A threonine on a loop of the target, a KTSC domain-containing protein from Amycolatopsis azurea, lies where both helices of our 66-residue minibinder can reach it. We follow that binder one substitution at a time. Every structure and binding effect here is a computed estimate, which only experiments could confirm.

The target reads: GDQRSPQARCPDNRGKLTPSESSPVNRQSVTSTNIASIGYDPQTRTLEIEFHNGRVYQYSGVSEATATALLNAASHGQHFNLYVKDRYTTRRIA

The starting design, our current lead, reads: SPEERDERADMAIQRIFGKADGMFHDLLKIVRRMGASEELVERLEREFYRIMRRLLERIERARRAQ

Here is the predicted structure of the unmutated complex.
Amino acid sequence: GDQRSPQARCPDNRGKLTPSESSPVNRQSVTSTNIASIGYDPQTRTLEIEFHNGRVYQYSGVSEATATALLNAASHGQHFNLYVKDRYTTRRIA
Amino acid sequence: SPEERDERADMAIQRIFGKADGMFHDLLKIVRRMGASEELVERLEREFYRIMRRLLERIERARRAQ
Repeated sequence: GDQRSPQARCPDNRGKLTPSESSPVNRQSVTSTNIASIGYDPQTRTLEIEFHNGRVYQYSGVSEATATALLNAASHGQHFNLYVKDRYTTRRIA
Repeated sequence: SPEERDERADMAIQRIFGKADGMFHDLLKIVRRMGASEELVERLEREFYRIMRRLLERIERARRAQ
């Protein structure tokens, strides 16, 4: 008697549901004085930024190139100030 | 309105802390050009961000107390 139960039988729907509660936009942590994490959804063209004070803002109509430049910037906070802040429709979601 | 003033304060803090980010990265370029080891640079980064994070926390605490 082996326990050759196919591992595909795990009730894994619960494990897969956990990530969906964290955020609709997948964010990466960054090292910055004020920015905690940055994410981008190319389908909705939405840039999402979590700040260290707990605020989360979404920026609409952001191109993938603009989001990539911010993610790759040497100084995320300075790059945000220069190229993102006050340039896009902005909504606070937290 | 209180909400508008609160968001304006957020935007000001974002602006100032972002400038500090940039100035620090410029400082690191100078430190590296002077021959500093990567070990020293990494230590300077950790201390800078630790200090700035604590400053932000104190600012936010003061805002909530008002």

The threonine is target T33. The binder's first helix runs from target R55 and Y57, on the strands, toward T33 and the stretch around S75. Its second helix comes back past target T31, H52 and N53.

The first trial substitutes D to P at position 10 of the binder, for a large predicted loss. Binder D10 forms a salt bridge with target R55 and a hydrogen bond to Y57, whereas the proline variant cannot be placed reliably. Proline removes the charge and probably distorts the first helix too.

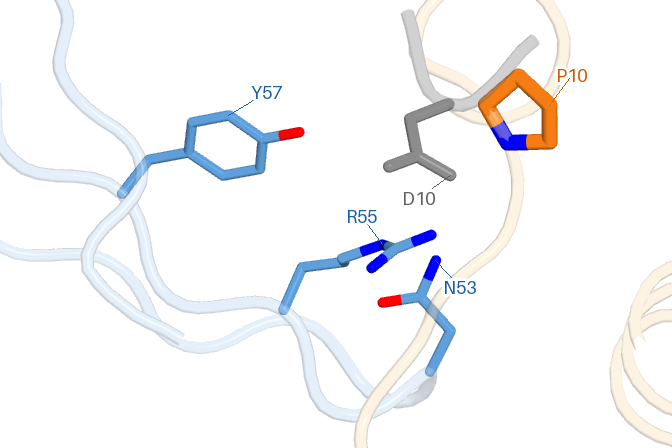
D (gray) to P (orange) at position 10 is overlaid on the lead's pose, with target N53, R55 and Y57 in blue. The close-ups each come from a single predicted structure, whose polar contacts are dashed; the text goes by what most predictions agree on, which may be fewer bonds.

On the second helix, E to Y at position 60 is predicted to bind far more weakly. The glutamate rests against target N53 and hydrogen-bonds to it. With tyrosine the binding arrangement is uncertain, so crowding by the ring is only a guess.

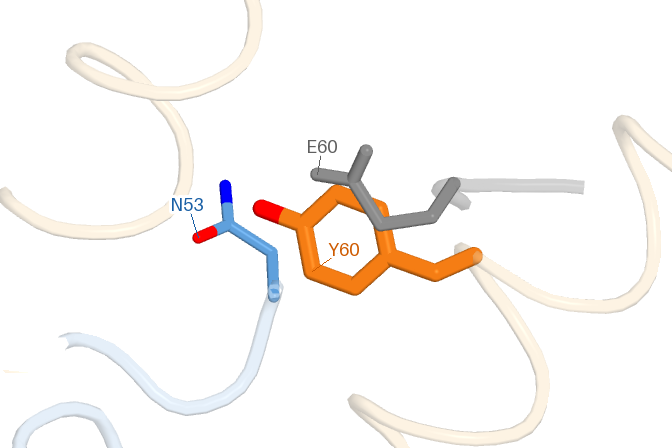
E to Y at position 60 appears beside target N53.

Next, E to A at position 7 is computed to be strongly unfavorable. This first-helix glutamate only grazes target Y57, and alanine makes no lasting contact, while binder E60 gains a salt bridge to target R55. The contacts do not explain so large a loss.

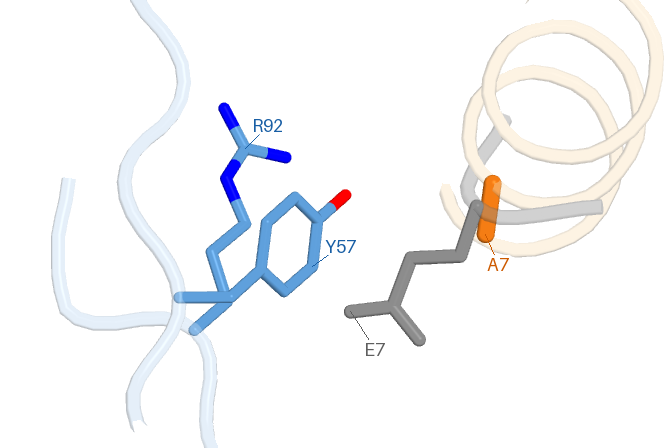
E to A at position 7 is shown with target Y57 and R92.

Reversing the charge, E to K at position 7, gives a predicted loss. Lysine finds no steady partner, although binder R15 now leans on target K85. A positive charge may be unwelcome near target R92, but that would not account for alanine faring worse.

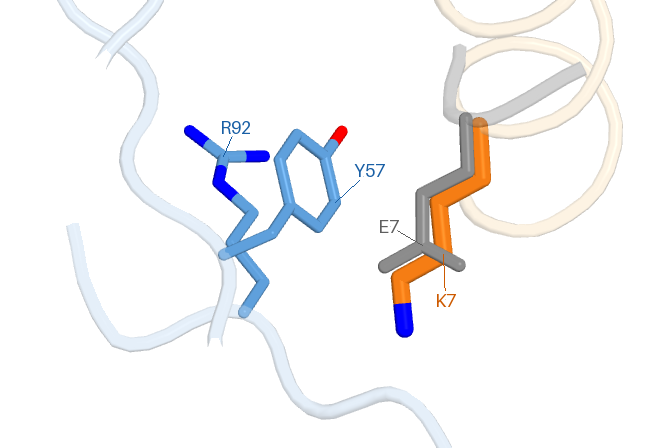
E to K at position 7 is shown with target Y57 and R92.

One residue earlier, D to E at position 6 brings a large predicted loss. The salt bridge to target R55 survives, but farther along the helix, binder D21 trades its hydrogen bonds with target S32 and T33 for one with S75. Perhaps accommodating the longer acid shifts how the helix sits.

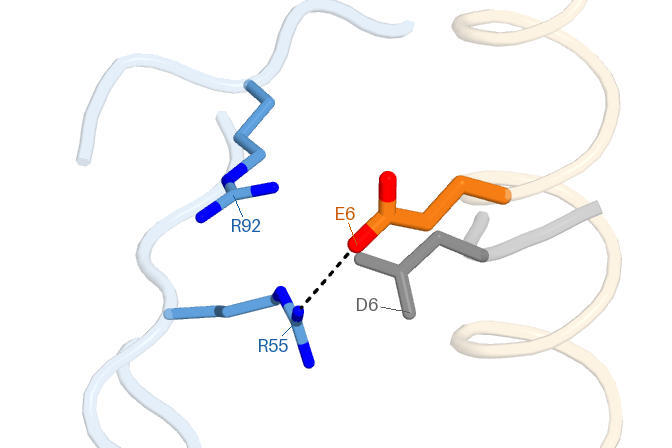
Target R55 and R92 accompany D to E at position 6.

The substitution F to Q at position 17 is predicted to bind much more weakly. On the first helix, F17 lies against target T33 and N34, and its backbone hydrogen-bonds to T33. The glutamine variant has no dependable placement, suggesting that a flexible polar chain replaces that ring poorly.

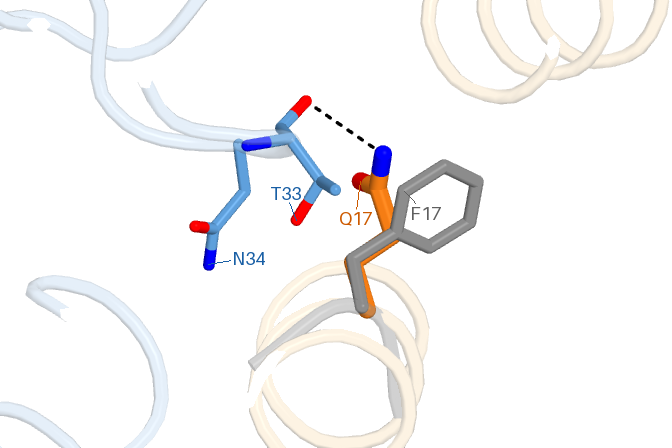
F to Q at position 17 appears with target T33 and N34.

A helical turn later, D to N at position 21 is computed to be highly unfavorable. The aspartate hydrogen-bonds to the side chains of target S32 and T33 and to the backbone of T33 and G77. Asparagine is nearly the same size yet yields no trustworthy complex, so this cluster of hydrogen-bond donors probably prefers a charged carboxylate.

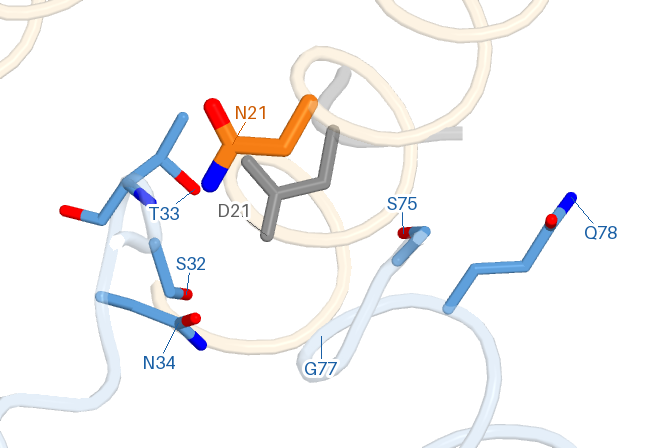
D to N at position 21 is overlaid on the lead's pose, among target S32, T33, S75 and G77.

With D to A at position 21, the predicted loss is again large, and the binder's placement is again uncertain. A methyl group cannot accept the hydrogen bonds that aspartate does, which supports the same reading.

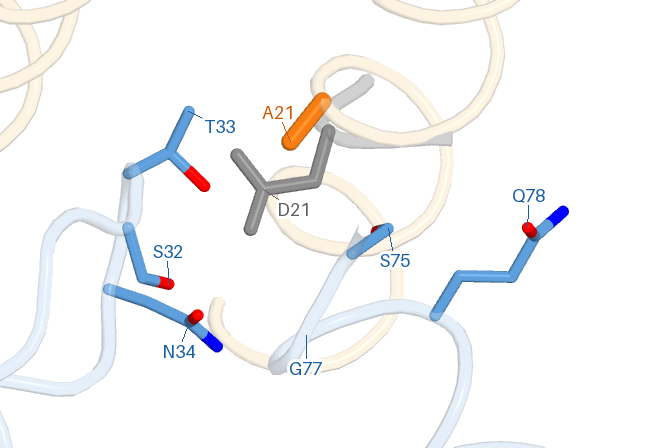
D to A at position 21 is overlaid on the lead's pose, among target S32, T33, S75 and G77.

The next trial, F to Y at position 17, is predicted to bind more weakly. Tyrosine keeps the contacts with target T33 and N34, which may be why it costs less than glutamine. Elsewhere, binder E7 gains a salt bridge to target R92, while binder D21 loses hydrogen bonds to target S32, T33 and G77. The added hydroxyl may unsettle the fit.

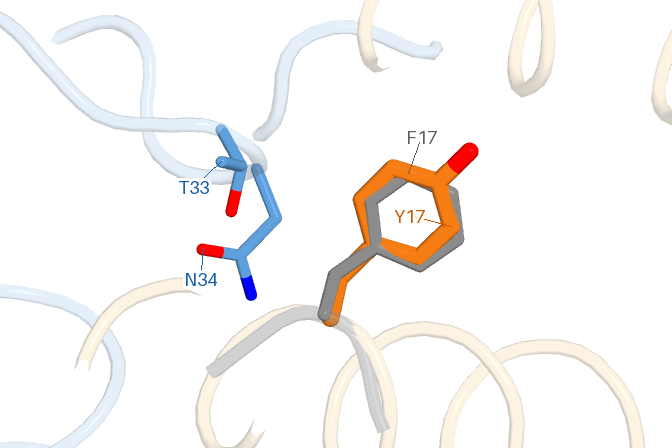
F to Y at position 17 appears with target T33 and N34.

Shortening an acid, E to D at position 60, is computed to be unfavorable. Aspartate only brushes target N53 and loses the hydrogen bond, presumably for lack of reach. Among other rearrangements, binder D10 lets go of its hydrogen bond to target Y57. The starting design remains the current lead.

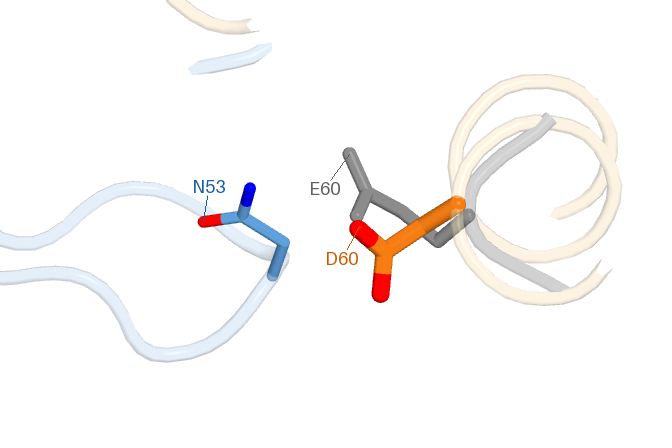
E to D at position 60 appears beside target N53.

Now E to R at position 45 gives a predicted gain. This second-helix glutamate has no lasting target contact, while the longer arginine just reaches target T31. Binder Q14 gains a hydrogen bond to target N34, and binder M11 settles against target F51. Yet binder D21 loses its bonds to the target S32 and T33 side chains, so losing those does not by itself decide an outcome. The contacts explain the gain only partly, and R45 goes forward in the current lead.

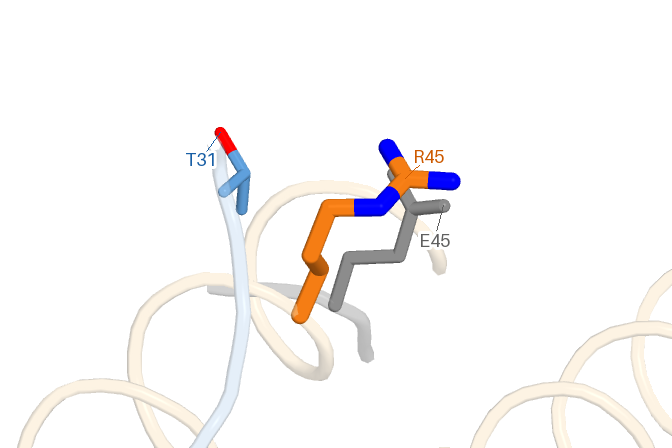
E to R at position 45 is drawn with target T31.

On that background, D to E at position 21 is predicted to bind more tightly. Glutamate keeps the hydrogen bonds to target S75 and the backbone of T33 and G77, recovers those to the S32 and T33 side chains, and adds the backbone of H76. The extra methylene seems to let the same charge reach both sides of this polar pocket. E21 joins the current lead.

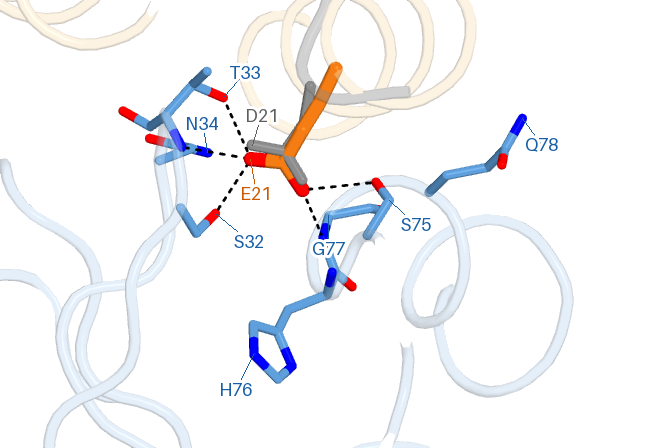
D to E at position 21 sits among target S32, T33, S75, H76 and G77.

Then D to S at position 6 produces a large predicted loss. The salt bridge with target R55 becomes a hydrogen bond from a neutral side chain. Since glutamate also fares badly here, the position appears to need both the charge and the length of aspartate.

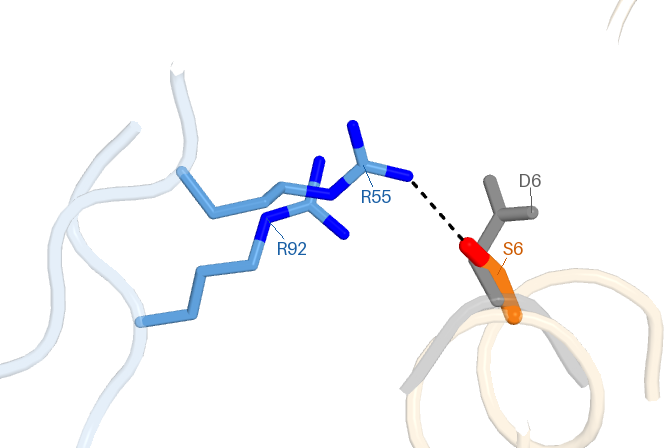
Target R55 and R92 accompany D to S at position 6.

The substitution I to V at position 13 leaves predicted binding about the same. Either first-helix side chain merely skims target N34, so the missing carbon probably matters little. The current lead keeps isoleucine.

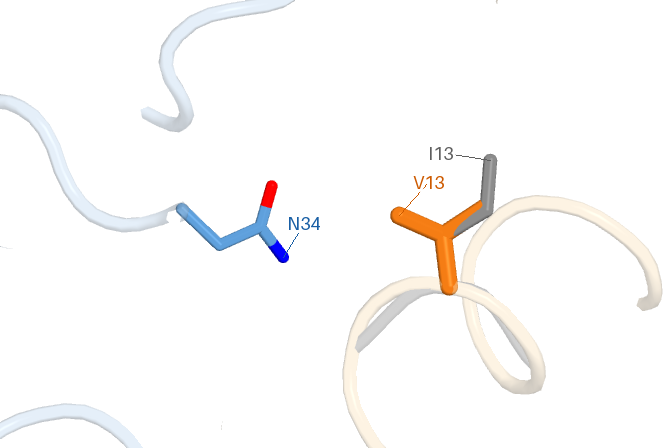
I to V at position 13 is drawn with target N34.

Back on the second helix, Y to I at position 49 is computed to be favorable. Isoleucine covers target T31, S32 and T33, as tyrosine does. Nearby, binder R53 gains hydrogen bonds to target H52 and the S32 backbone, and binder L56 meets H52, although binder F17 loses its backbone bond to target T33. The smaller hydrophobic group may let this helix seat better. I49 is carried forward with E21 and R45.

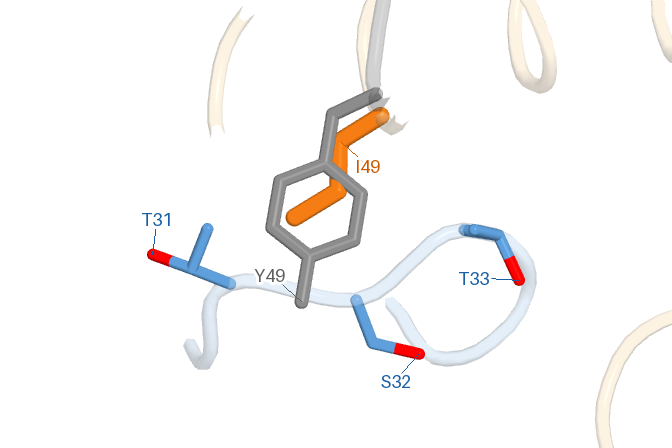
Y to I at position 49 lies alongside target T31, S32 and T33.

For E to M at position 7, the predicted effect is roughly neutral. Glutamate has no steady contact in this lead, whereas methionine rests on target R92, which also gains a salt bridge from binder E3. Added contacts evidently need not improve a design, and E7 stays.

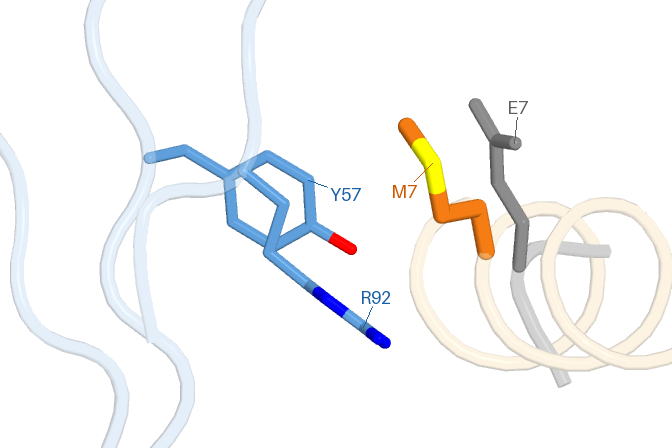
E to M at position 7 is shown with target Y57 and R92.

The trial of D to W at position 10 gives a predicted loss. Tryptophan spreads across target F51, N53, R55 and Y57, but gives up the salt bridge to R55 and the hydrogen bond to Y57. Binder E7 takes over both, while binder Q14 loses contacts with target F80, N81 and K85. The bulky ring may displace the middle of the helix.

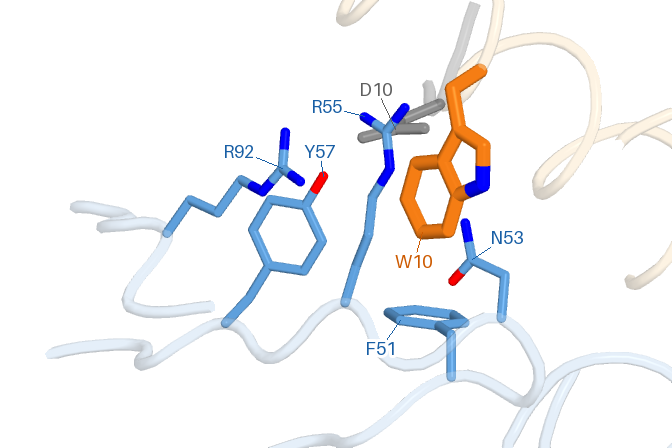
D to W at position 10 appears with target F51, N53, R55, Y57 and R92.

Near the binder's C-terminus, R to Q at position 63 is predicted to bind more weakly. The arginine sits close to the like charge of target R55, and glutamine makes no persistent contact, so simple repulsion does not explain the result. Binder Q14 again loses contacts with target F80 and N81, and binder D10 switches its hydrogen bond from target Y57 to N53, suggesting an indirect effect.

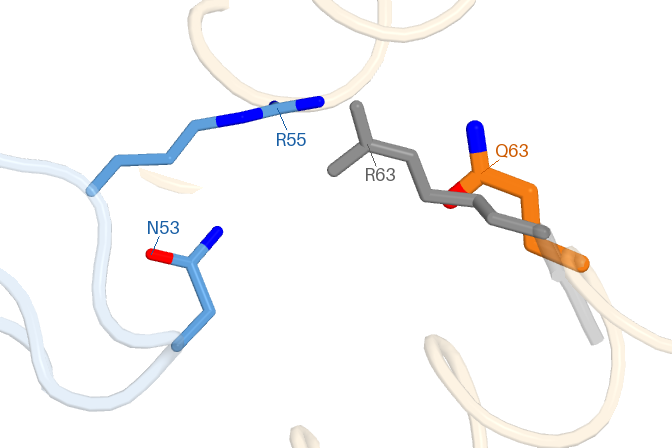
R to Q at position 63 is drawn with target N53 and R55.

The best design therefore carries E to R at position 45, D to E at position 21 and Y to I at position 49. Together they give a large predicted gain over the start, with a confidently modelled interface.

Its sequence reads: SPEERDERADMAIQRIFGKAEGMFHDLLKIVRRMGASEELVERLRREFIRIMRRLLERIERARRAQ

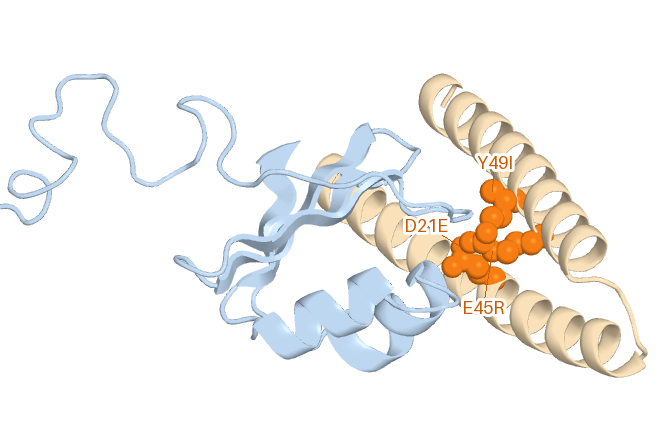
The whole final complex shows the target in pale blue and the binder in pale orange, with side chains that differ from the start as orange spheres.

So what does this target want from a binder? The predictions favor a carboxylate at position 21, preferably glutamate, spanning from target S32 and T33 to S75, H76 and G77. Around target T33 they favor hydrophobic side chains, phenylalanine at 17 and isoleucine at 49, alongside the binder's untested F48 and M52. They also favor arginine at 45, which in the final model hydrogen-bonds to the backbone of target T31.

At the other end of the site, the predictions favor aspartates at binder positions 6 and 10 facing target R55, glutamate at 60 reaching target N53, and keeping arginine at 63. They argue against neutral replacements at 6 or 21, a longer acid at 6, proline or tryptophan at 10, glutamine or tyrosine at 17, and aspartate or tyrosine at 60. They also disfavor alanine or lysine at 7, a reminder that a residue with little target contact is not always free to change.